# Shaping a minibinder for the ferredoxin reductase component of 3-ketosteroid-9-alpha-monooxygenase

The surface this binder covers is built mostly from loops, with contributions from a short helix and nearby strands. It belongs to the ferredoxin reductase component of 3-ketosteroid-9-alpha-monooxygenase from Actinomycetes, and the sequence shown may be a single domain of that protein. The binder is a helical miniprotein of 63 residues.

Target sequence: MVVQLDGETHTVSWPRHAKLLDVLLDRGLDAPFSCREGHCGACACTLRRGKVNMEVNDVLEQQDLDEGLILACQSRPETDSVEVTYDE

Starting binder: QLDIFEIALRYRLDSKGRRRFRFFLELYNEFRRNPGSYRLYKSLQNAYPIFSRYLRRFLAALQ

Predicted starting complex, target first:
């Protein structure tokens, strides 16, 4: 997968069973988060390419989903290629 | 200095609204205690538009 964070682009491996936030933090990236439970939106990023499945979403509404927002703490990949950005 | 119980009673928040207020207030207070934290700043920057949309709709419904 590809992630843009703080003006930098990273290519990381995202296993199908792993949550996006966990993958980013394990690589030492300074990704934003708070609750890690799908309730606060602090881990939100924009999905630019691919599809994800969110386990819990108590904060993003349809308008947010239409804008491409996903919760990194709750997302697993549904497609082989995924690109996200924190910089939009 | 917002008290979530006072807000919930005064504005008749449902359970979802109370959770959203609580999580946002906790994040905001965490940032206030450590405003030099770039992670907390970025976290608040991400959460604010989502929360503010909810708050605006809710406050408009009270009018």
């Amino acid at each position: 997968m590809v992630v843009q964070l703080d003006g930098e682009t990273h290519t990381v491996s995202w296993p199908r069973h792993a949550k996006l936030l966990d993958v980013l933090l394990d690589r030492g990236l300074d990704a934003p988060f708070s609750c890690r439970e799908g309730h606060c939106g602090a881990c939100a990023c924009t999905l630019r390419r691919g599809k994800v499945n969110m386990e819990v979403n108590d904060v993003l509404e349809q308008q947010d989903l239409d804008e491409g927002l996903i919760l990194a703490c709750q997302s697993r990949p549904e497609t082989d290629s995924v690109e996200v950005t924190y910089d939009e | 200095q917002l008290d979530i119980f006072e807000i919930a009673l005064r504005y008749r928040l449902d359970s979802k609204g109370r959770r959203r207020f609580r999580f946002f207030l906790e994040l905001y207070n965490e940032f206030r205690r450590n405003p030099g934290s770039y992670r907390l700043y970025k976290s608040l920057q991400n959460a604010y538009p989502i929360f503010s949309r909810y708050l605006r709709r809710f406050l408009a419904a009270l009018q």

Every structure and every verdict on binding here comes from computation, not experiment. Each step makes one or more replacements in the baseline, meaning the best design so far. The first baseline is the starting binder, which has no reliable placement on the target.

## Step 1: F23M

F23M, in the binder's second helix, leaves the ranking about the same. Methionine is more flexible than phenylalanine but still long, and neither version docks convincingly enough for contacts to be read. The starting binder remains the baseline.

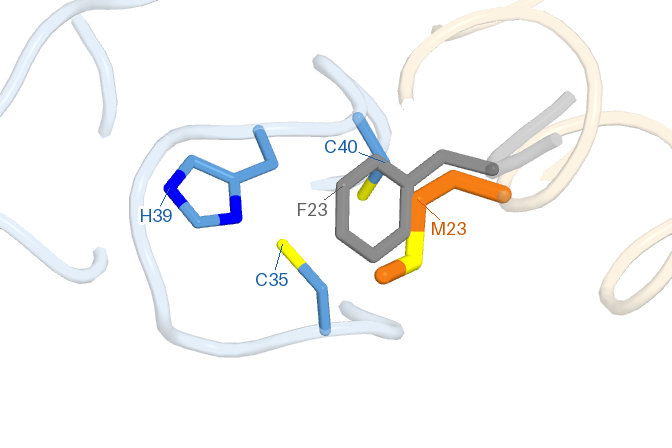
F23M near target C35, H39 and C40, with the old side chain gray, the new one orange and target residues blue. These views use one predicted model apiece and draw its polar contacts as dashes; only those that persist from model to model count as bonds in the text.

## Step 2: A47K

A47K, in the third helix, ranks lower. A methyl group becomes a long, positively charged side chain, but with no dependable pose before or after, contacts cannot explain the result. The binder keeps A47.

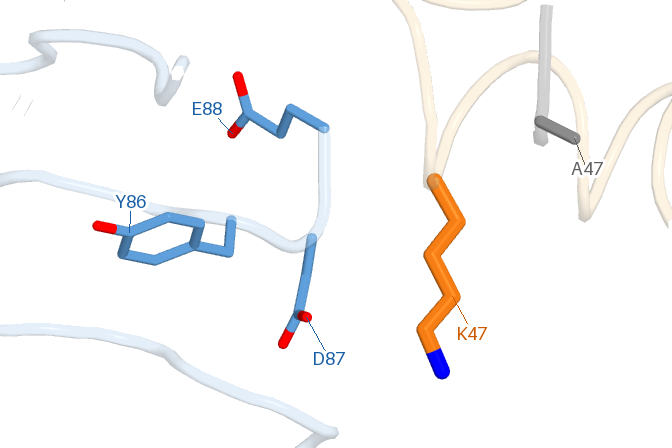
A47K with target Y86, D87 and E88, the old binder laid onto the new pose.

## Step 3: R53W

R53W, further along the third helix, is a predicted loss. It trades a positive charge for a broad aromatic ring. Both placements are uncertain, so no particular interaction can be blamed, and the replacement is dropped.

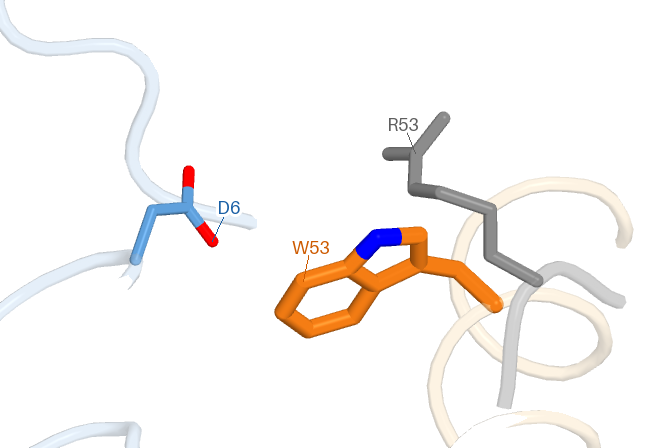
R53W with target D6, the old binder laid onto the new pose.

## Step 4: F23A

F23A, in the second helix, is predicted to stabilize the complex greatly. The binder now takes a well-defined position, with its A23 resting against target loop residues H39 and C40. Since methionine makes no difference here, size is the likely explanation: a methyl group may let the helix approach a loop that longer side chains hold away. This design becomes the baseline.

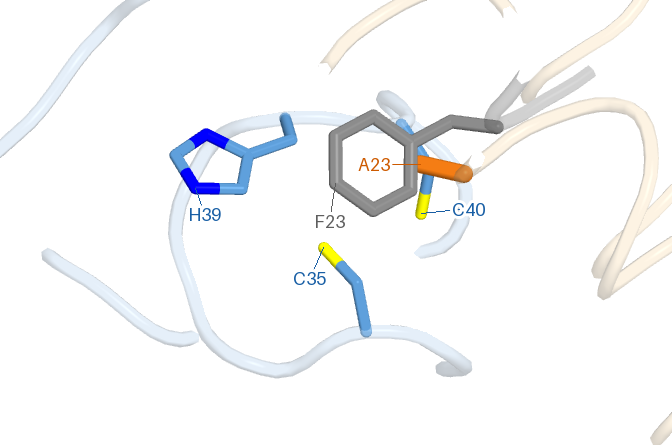
F23A beside target C35, H39 and C40.

## Step 5: K16Y, R39I and N46F

K16Y in the second helix, with R39I and N46F in the third, ranks far lower. In the baseline, binder K16 touches target D58, and binder R39 lies against target F33 and hydrogen-bonds to its backbone. Binder N46 hydrogen-bonds to the backbone of target A42 and A44.

The variant has no reliable pose and is discarded. Isoleucine and phenylalanine side chains cannot form those hydrogen bonds, a plausible cause, although no replacement is tested alone.

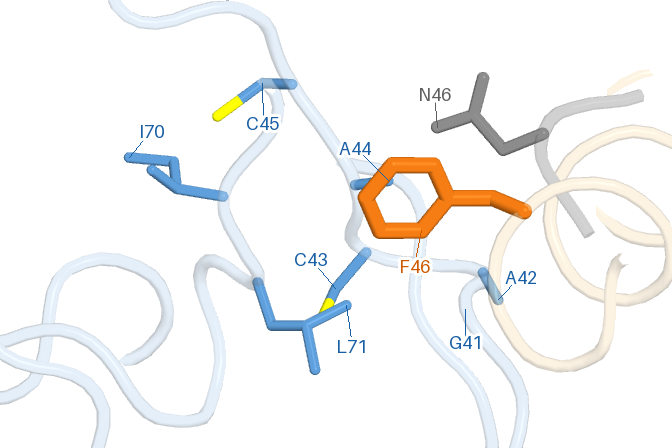
N46F near target G41, A42, C43 and A44, the variant laid onto the earlier design's pose.

## Step 6: Y54F

Y54F, in the third helix, makes no appreciable difference to the ranking. Neither ring keeps a lasting contact with the target, so the tyrosine hydroxyl appears dispensable. The baseline is unchanged.

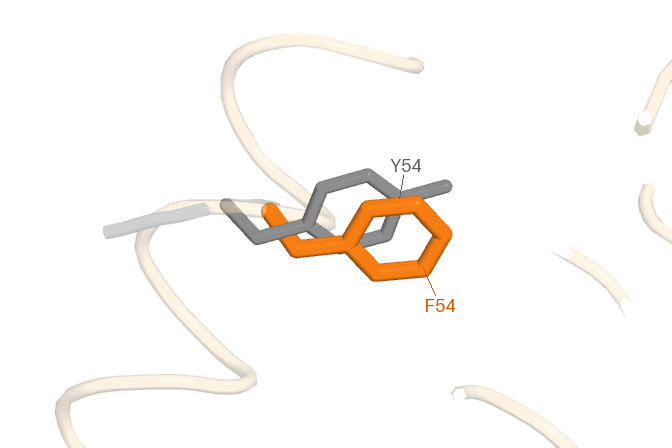
Y54F, with no target residue close enough to be drawn.

## Step 7: I4V, L27I and S43A

I4V, L27I and S43A, one in each helix, bring a large predicted loss. Binder position 4 has no steady target contact in either form. Binder I27 keeps leucine's contact with target S34 and adds C40. Binder A43 gives up serine's hydrogen bond to the target F33 backbone and only grazes P32, F33 and A42.

Elsewhere, binder R20 gains a salt bridge to target E61, while binder A47 and I50 lose their packing against target A42 and V59, respectively. This suggests a shift of the third helix, with no clear culprit. The set is rejected.

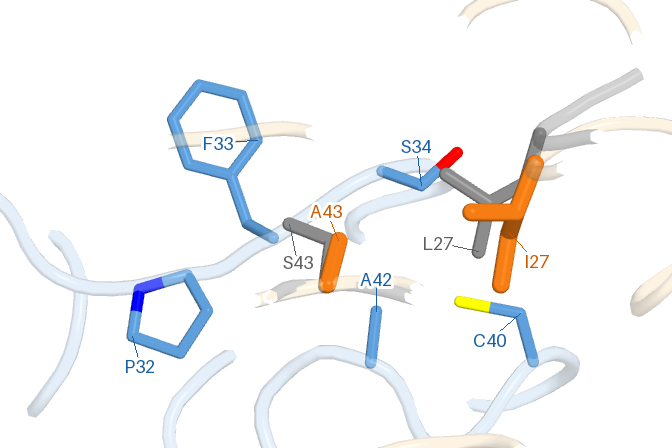
L27I and S43A with target P32, F33, S34, C40 and A42.

## Step 8: Y38S, S43A and Y54F

Y38S, S43A and Y54F, all in the third helix, together rank higher. The hydrogen bond from binder position 38 moves from target D6 to D30, and binder K42 gains packing against target P32. Binder A43 again loses serine's backbone bond, while F54 remains without a steady contact.

Smaller side chains may let this end of the helix settle against the target's loops, though the credit cannot be divided. All three replacements enter the baseline.

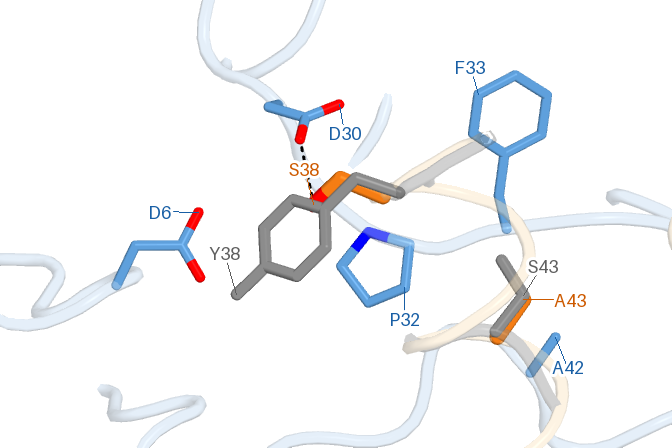
S43A and Y38S with target D6, D30, P32, F33 and A42.

## Step 9: L44A

L44A, in the third helix, is predicted to destabilize the complex severely. Neither residue holds a contact with the target, so the interface offers no explanation. Leucine may support the binder's own fold, where alanine would leave a cavity. L44 stays.

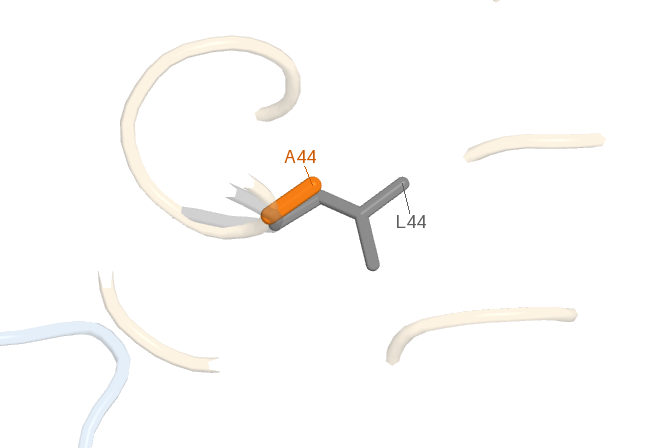
L44A, with no target residue near enough to appear.

## Step 10: R53Y

With R53Y in the third helix, the design ranks lower. Binder R53 lies against target E61 and forms salt bridges with E61 and D64, whereas tyrosine merely brushes target E61 and Q63. A neutral ring probably cannot replace the charge pairing at this acidic patch, and arginine is retained.

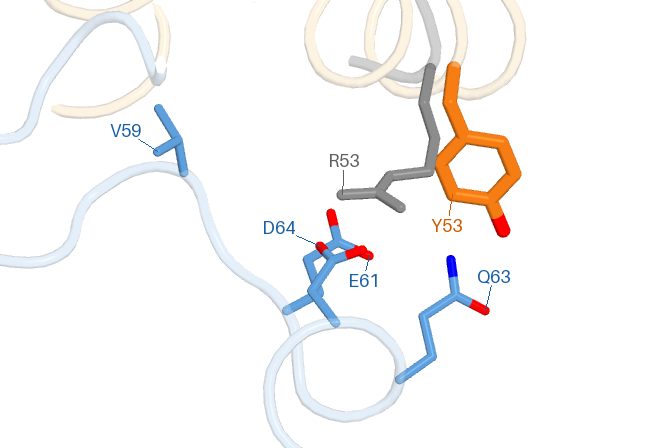
R53Y near target V59, E61, Q63 and D64.

## Step 11: K16V, L40A and K42Y

Combining K16V in the second helix with L40A and K42Y in the third gives a large predicted loss. Beforehand, binder K16 meets target D58 and binder L40 skims target F33. Binder K42 does more, forming salt bridges to target D6 and D30, bonding to the D30 backbone and packing against D6 and P32.

The variant cannot be placed with confidence and is set aside. Losing the lysine between two aspartates is a reasonable suspect, but the other replacements may contribute.

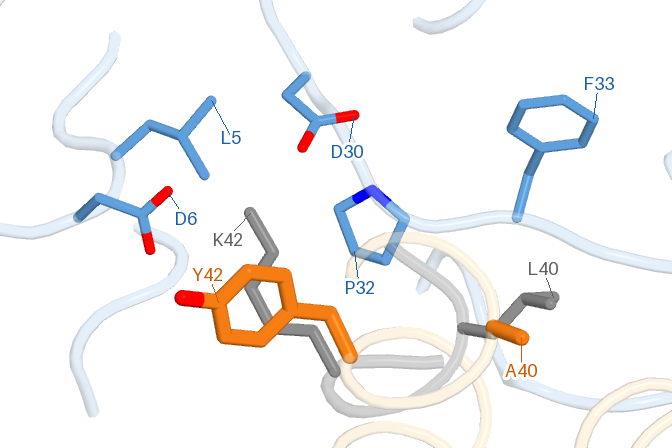
K42Y and L40A with target L5, D6, D30, P32 and F33.

## Step 12: R19K, S38A and R57K

R19K in the second helix, plus S38A and R57K in the third, is predicted to destabilize the complex. Binder K19 still touches target H39 but lacks arginine's salt bridge to D58. Binder A38 has no hydroxyl to bond with target D30, while binder K57 preserves the salt bridge to target E61.

Either lost polar contact could matter, and position 19 shows that keeping a charge need not keep its partner. The baseline stands.

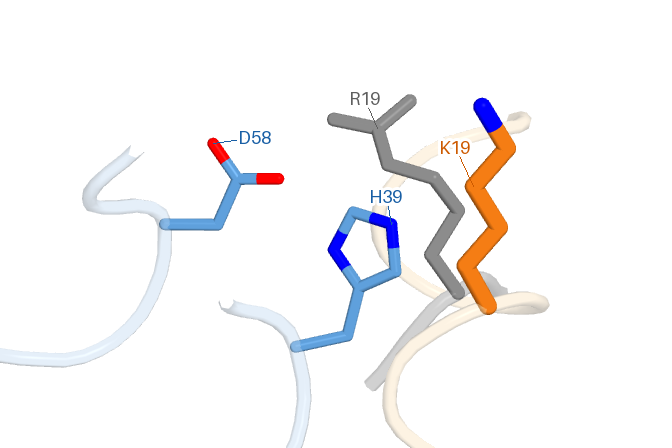
R19K beside target H39 and D58.

## Step 13: R20L, R39Q and A43M

The variant carrying R20L in the second helix and R39Q and A43M in the third ranks far lower. In the baseline, binder R20 rests on target V59, binder R39 bonds to the target F33 backbone, and binder A43 lightly touches target P32, F33 and A42.

No trustworthy pose remains afterward. Removing positive charges near an acidic surface could be responsible, as could crowding by methionine. None of these replacements is kept.

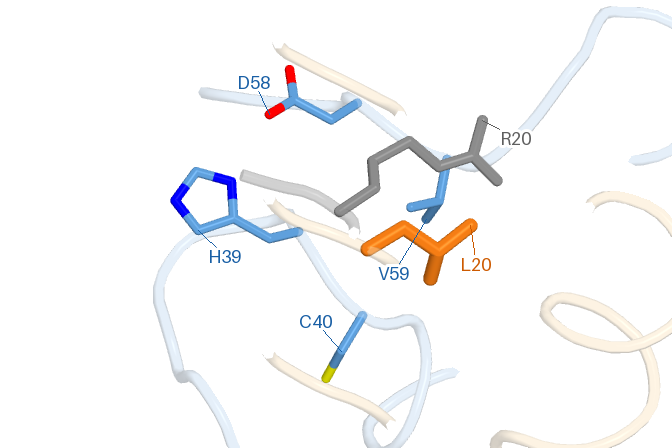
R20L with target H39, C40, D58 and V59.

## Step 14: R53I

R53I, in the third helix, produces a large predicted loss. Arginine's salt bridges to target E61 and D64 disappear, and isoleucine finds no lasting contact in exchange. Together with the tyrosine result, this suggests that the position needs reach and positive charge. R53 stays in the baseline.

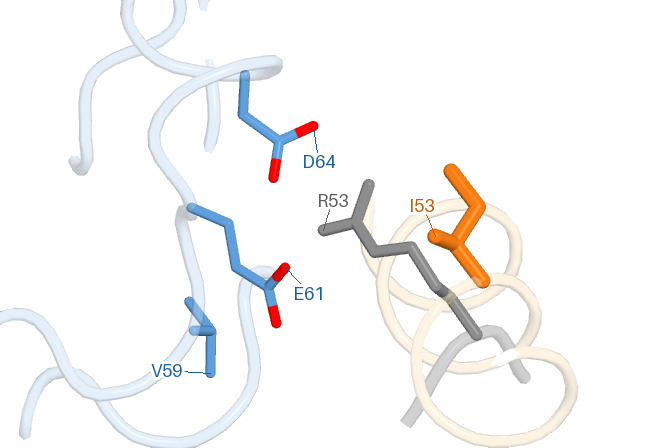
R53I near target V59, E61 and D64.

## Step 15: L27I, P49M and I50V

L27I in the second helix, with P49M and I50V in the third, yields a predicted gain. Binder I27 adds target C40 to its contact with S34. Binder M49 reaches target L69, where proline had no steady partner, and packing at binder position 50 moves from target V59 to L60. Better hydrophobic fit may help, as may removing a proline from a helix, but neither effect is isolated.

The charged contacts also rearrange. Binder K16 and R20 gain salt bridges to target E61, while K16 leaves target D58 and binder R19 releases target H39 and D58.

All three replacements are carried forward. L27I and S43A have now each appeared in an improved design, so the loss in step 7 may reflect I4V or that particular combination.

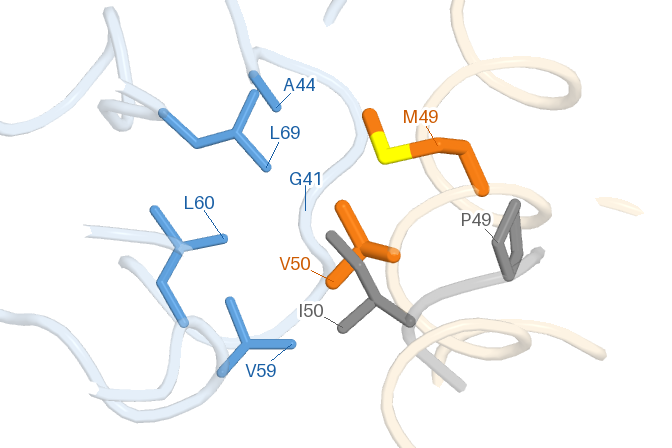
I50V and P49M with target G41, A44, V59, L60 and L69.

## Step 16: A43F

A43F, in the third helix, is predicted to destabilize the complex sharply. Alanine sits just within reach of target P32, F33 and A42, and with phenylalanine the binder has no well-defined position. The gap probably accommodates alanine or serine but not a ring, a reading that also fits the methionine variant in step 13. A43 is retained.

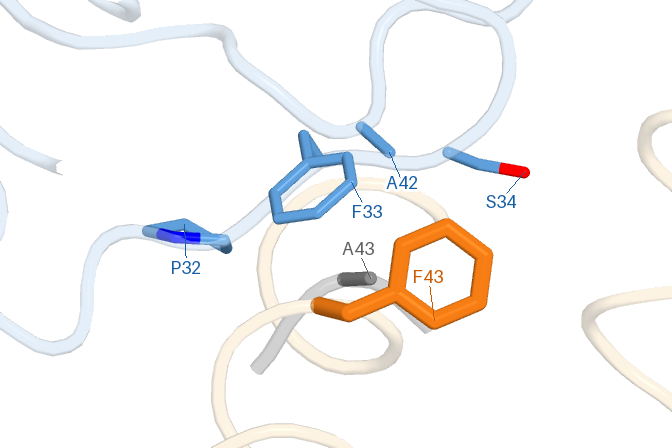
A43F beside target P32, F33, S34 and A42.

## Step 17: A47L, M49F and R53K

Together, A47L, M49F and R53K in the third helix rank far lower. In the baseline, binder A47 grazes target C40, G41 and A42. Binder M49 and R53 both lie against target L69, and R53 now pairs with target D64 and E67.

The variant no longer docks reliably and is dropped. Leucine may crowd the loop, phenylalanine may fit less readily than flexible methionine, or lysine may fail to reproduce arginine's bridges. This step cannot distinguish among them.

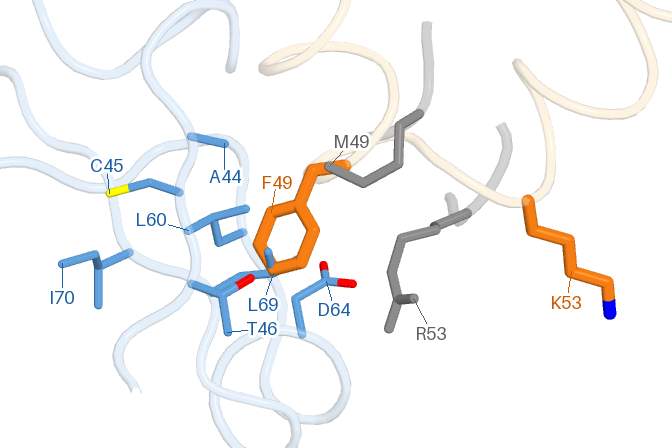
R53K and M49F near target A44, L60, D64 and L69, the variant laid onto the earlier design's pose.

## Step 18: R20N, K42I and A43N

R20N in the second helix, joined by K42I and A43N in the third, amounts to a large predicted loss. Binder R20 bridges to target E61, bonds to the D58 backbone and packs against V59 and E61, whereas asparagine only brushes target H39, D58 and V59. Binder I42 still touches target P32 but forfeits lysine's links to D6 and D30. Binder S38 and R39 also lose their hydrogen bonds to the target.

In return, binder N43 bonds to the target F33 backbone and packs against A42, and binder V50 meets target G41. These additions apparently cannot offset the lost polar network, and the baseline holds.

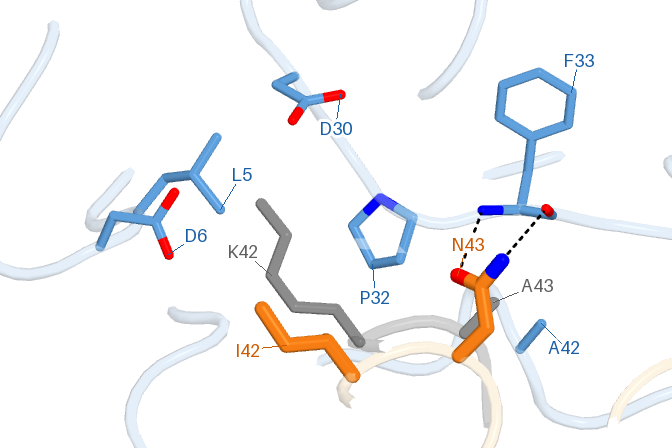
K42I and A43N with target D6, D30, P32, F33 and A42.

## What this target wants from a binder

The best design is the baseline from step 15, carrying F23A, L27I, Y38S, S43A, P49M, I50V and Y54F. It ranks far higher than the start and has a confidently predicted interface.

Final binder: QLDIFEIALRYRLDSKGRRRFRAFLEIYNEFRRNPGSSRLYKALQNAYMVFSRFLRRFLAALQ

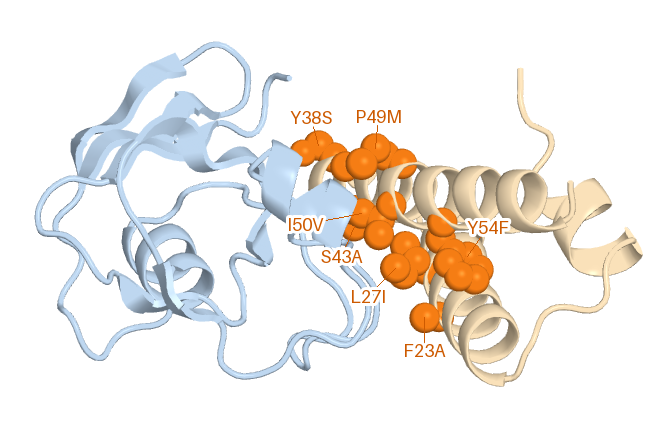
The whole final complex, with the target pale blue, the binder pale orange and side chains that differ from the start as orange spheres.

The predictions favor long, positively charged side chains facing the target's acidic patches. Binder K42 pairs with target D6 and D30, while binder K16, R20, R53 and R57 engage the patch formed by target E61, D64 and E67. The evidence is clearest for R53, the only one of these replaced on its own.

Along the target's loops, the favored designs keep hydrogen-bonding side chains: binder S38 for target D30, binder R39 for the target F33 backbone, and binder N46 for the backbone of target A42 and A44. Moderate hydrophobic residues complete the interface, with binder I27 on target S34 and C40, binder M49 on target L69, and binder V50 on target L60. Support for these choices comes from grouped replacements and is less direct.

Where the helices approach the loops closely, the predictions favor small residues, above all alanine at binder position 23, with little room at 43 and possibly 47. They also favor keeping binder L44, despite its lack of a steady target contact. They disfavor adding bulk at those close approaches, and exchanging the charged or hydrogen-bonding contacts for hydrophobic side chains.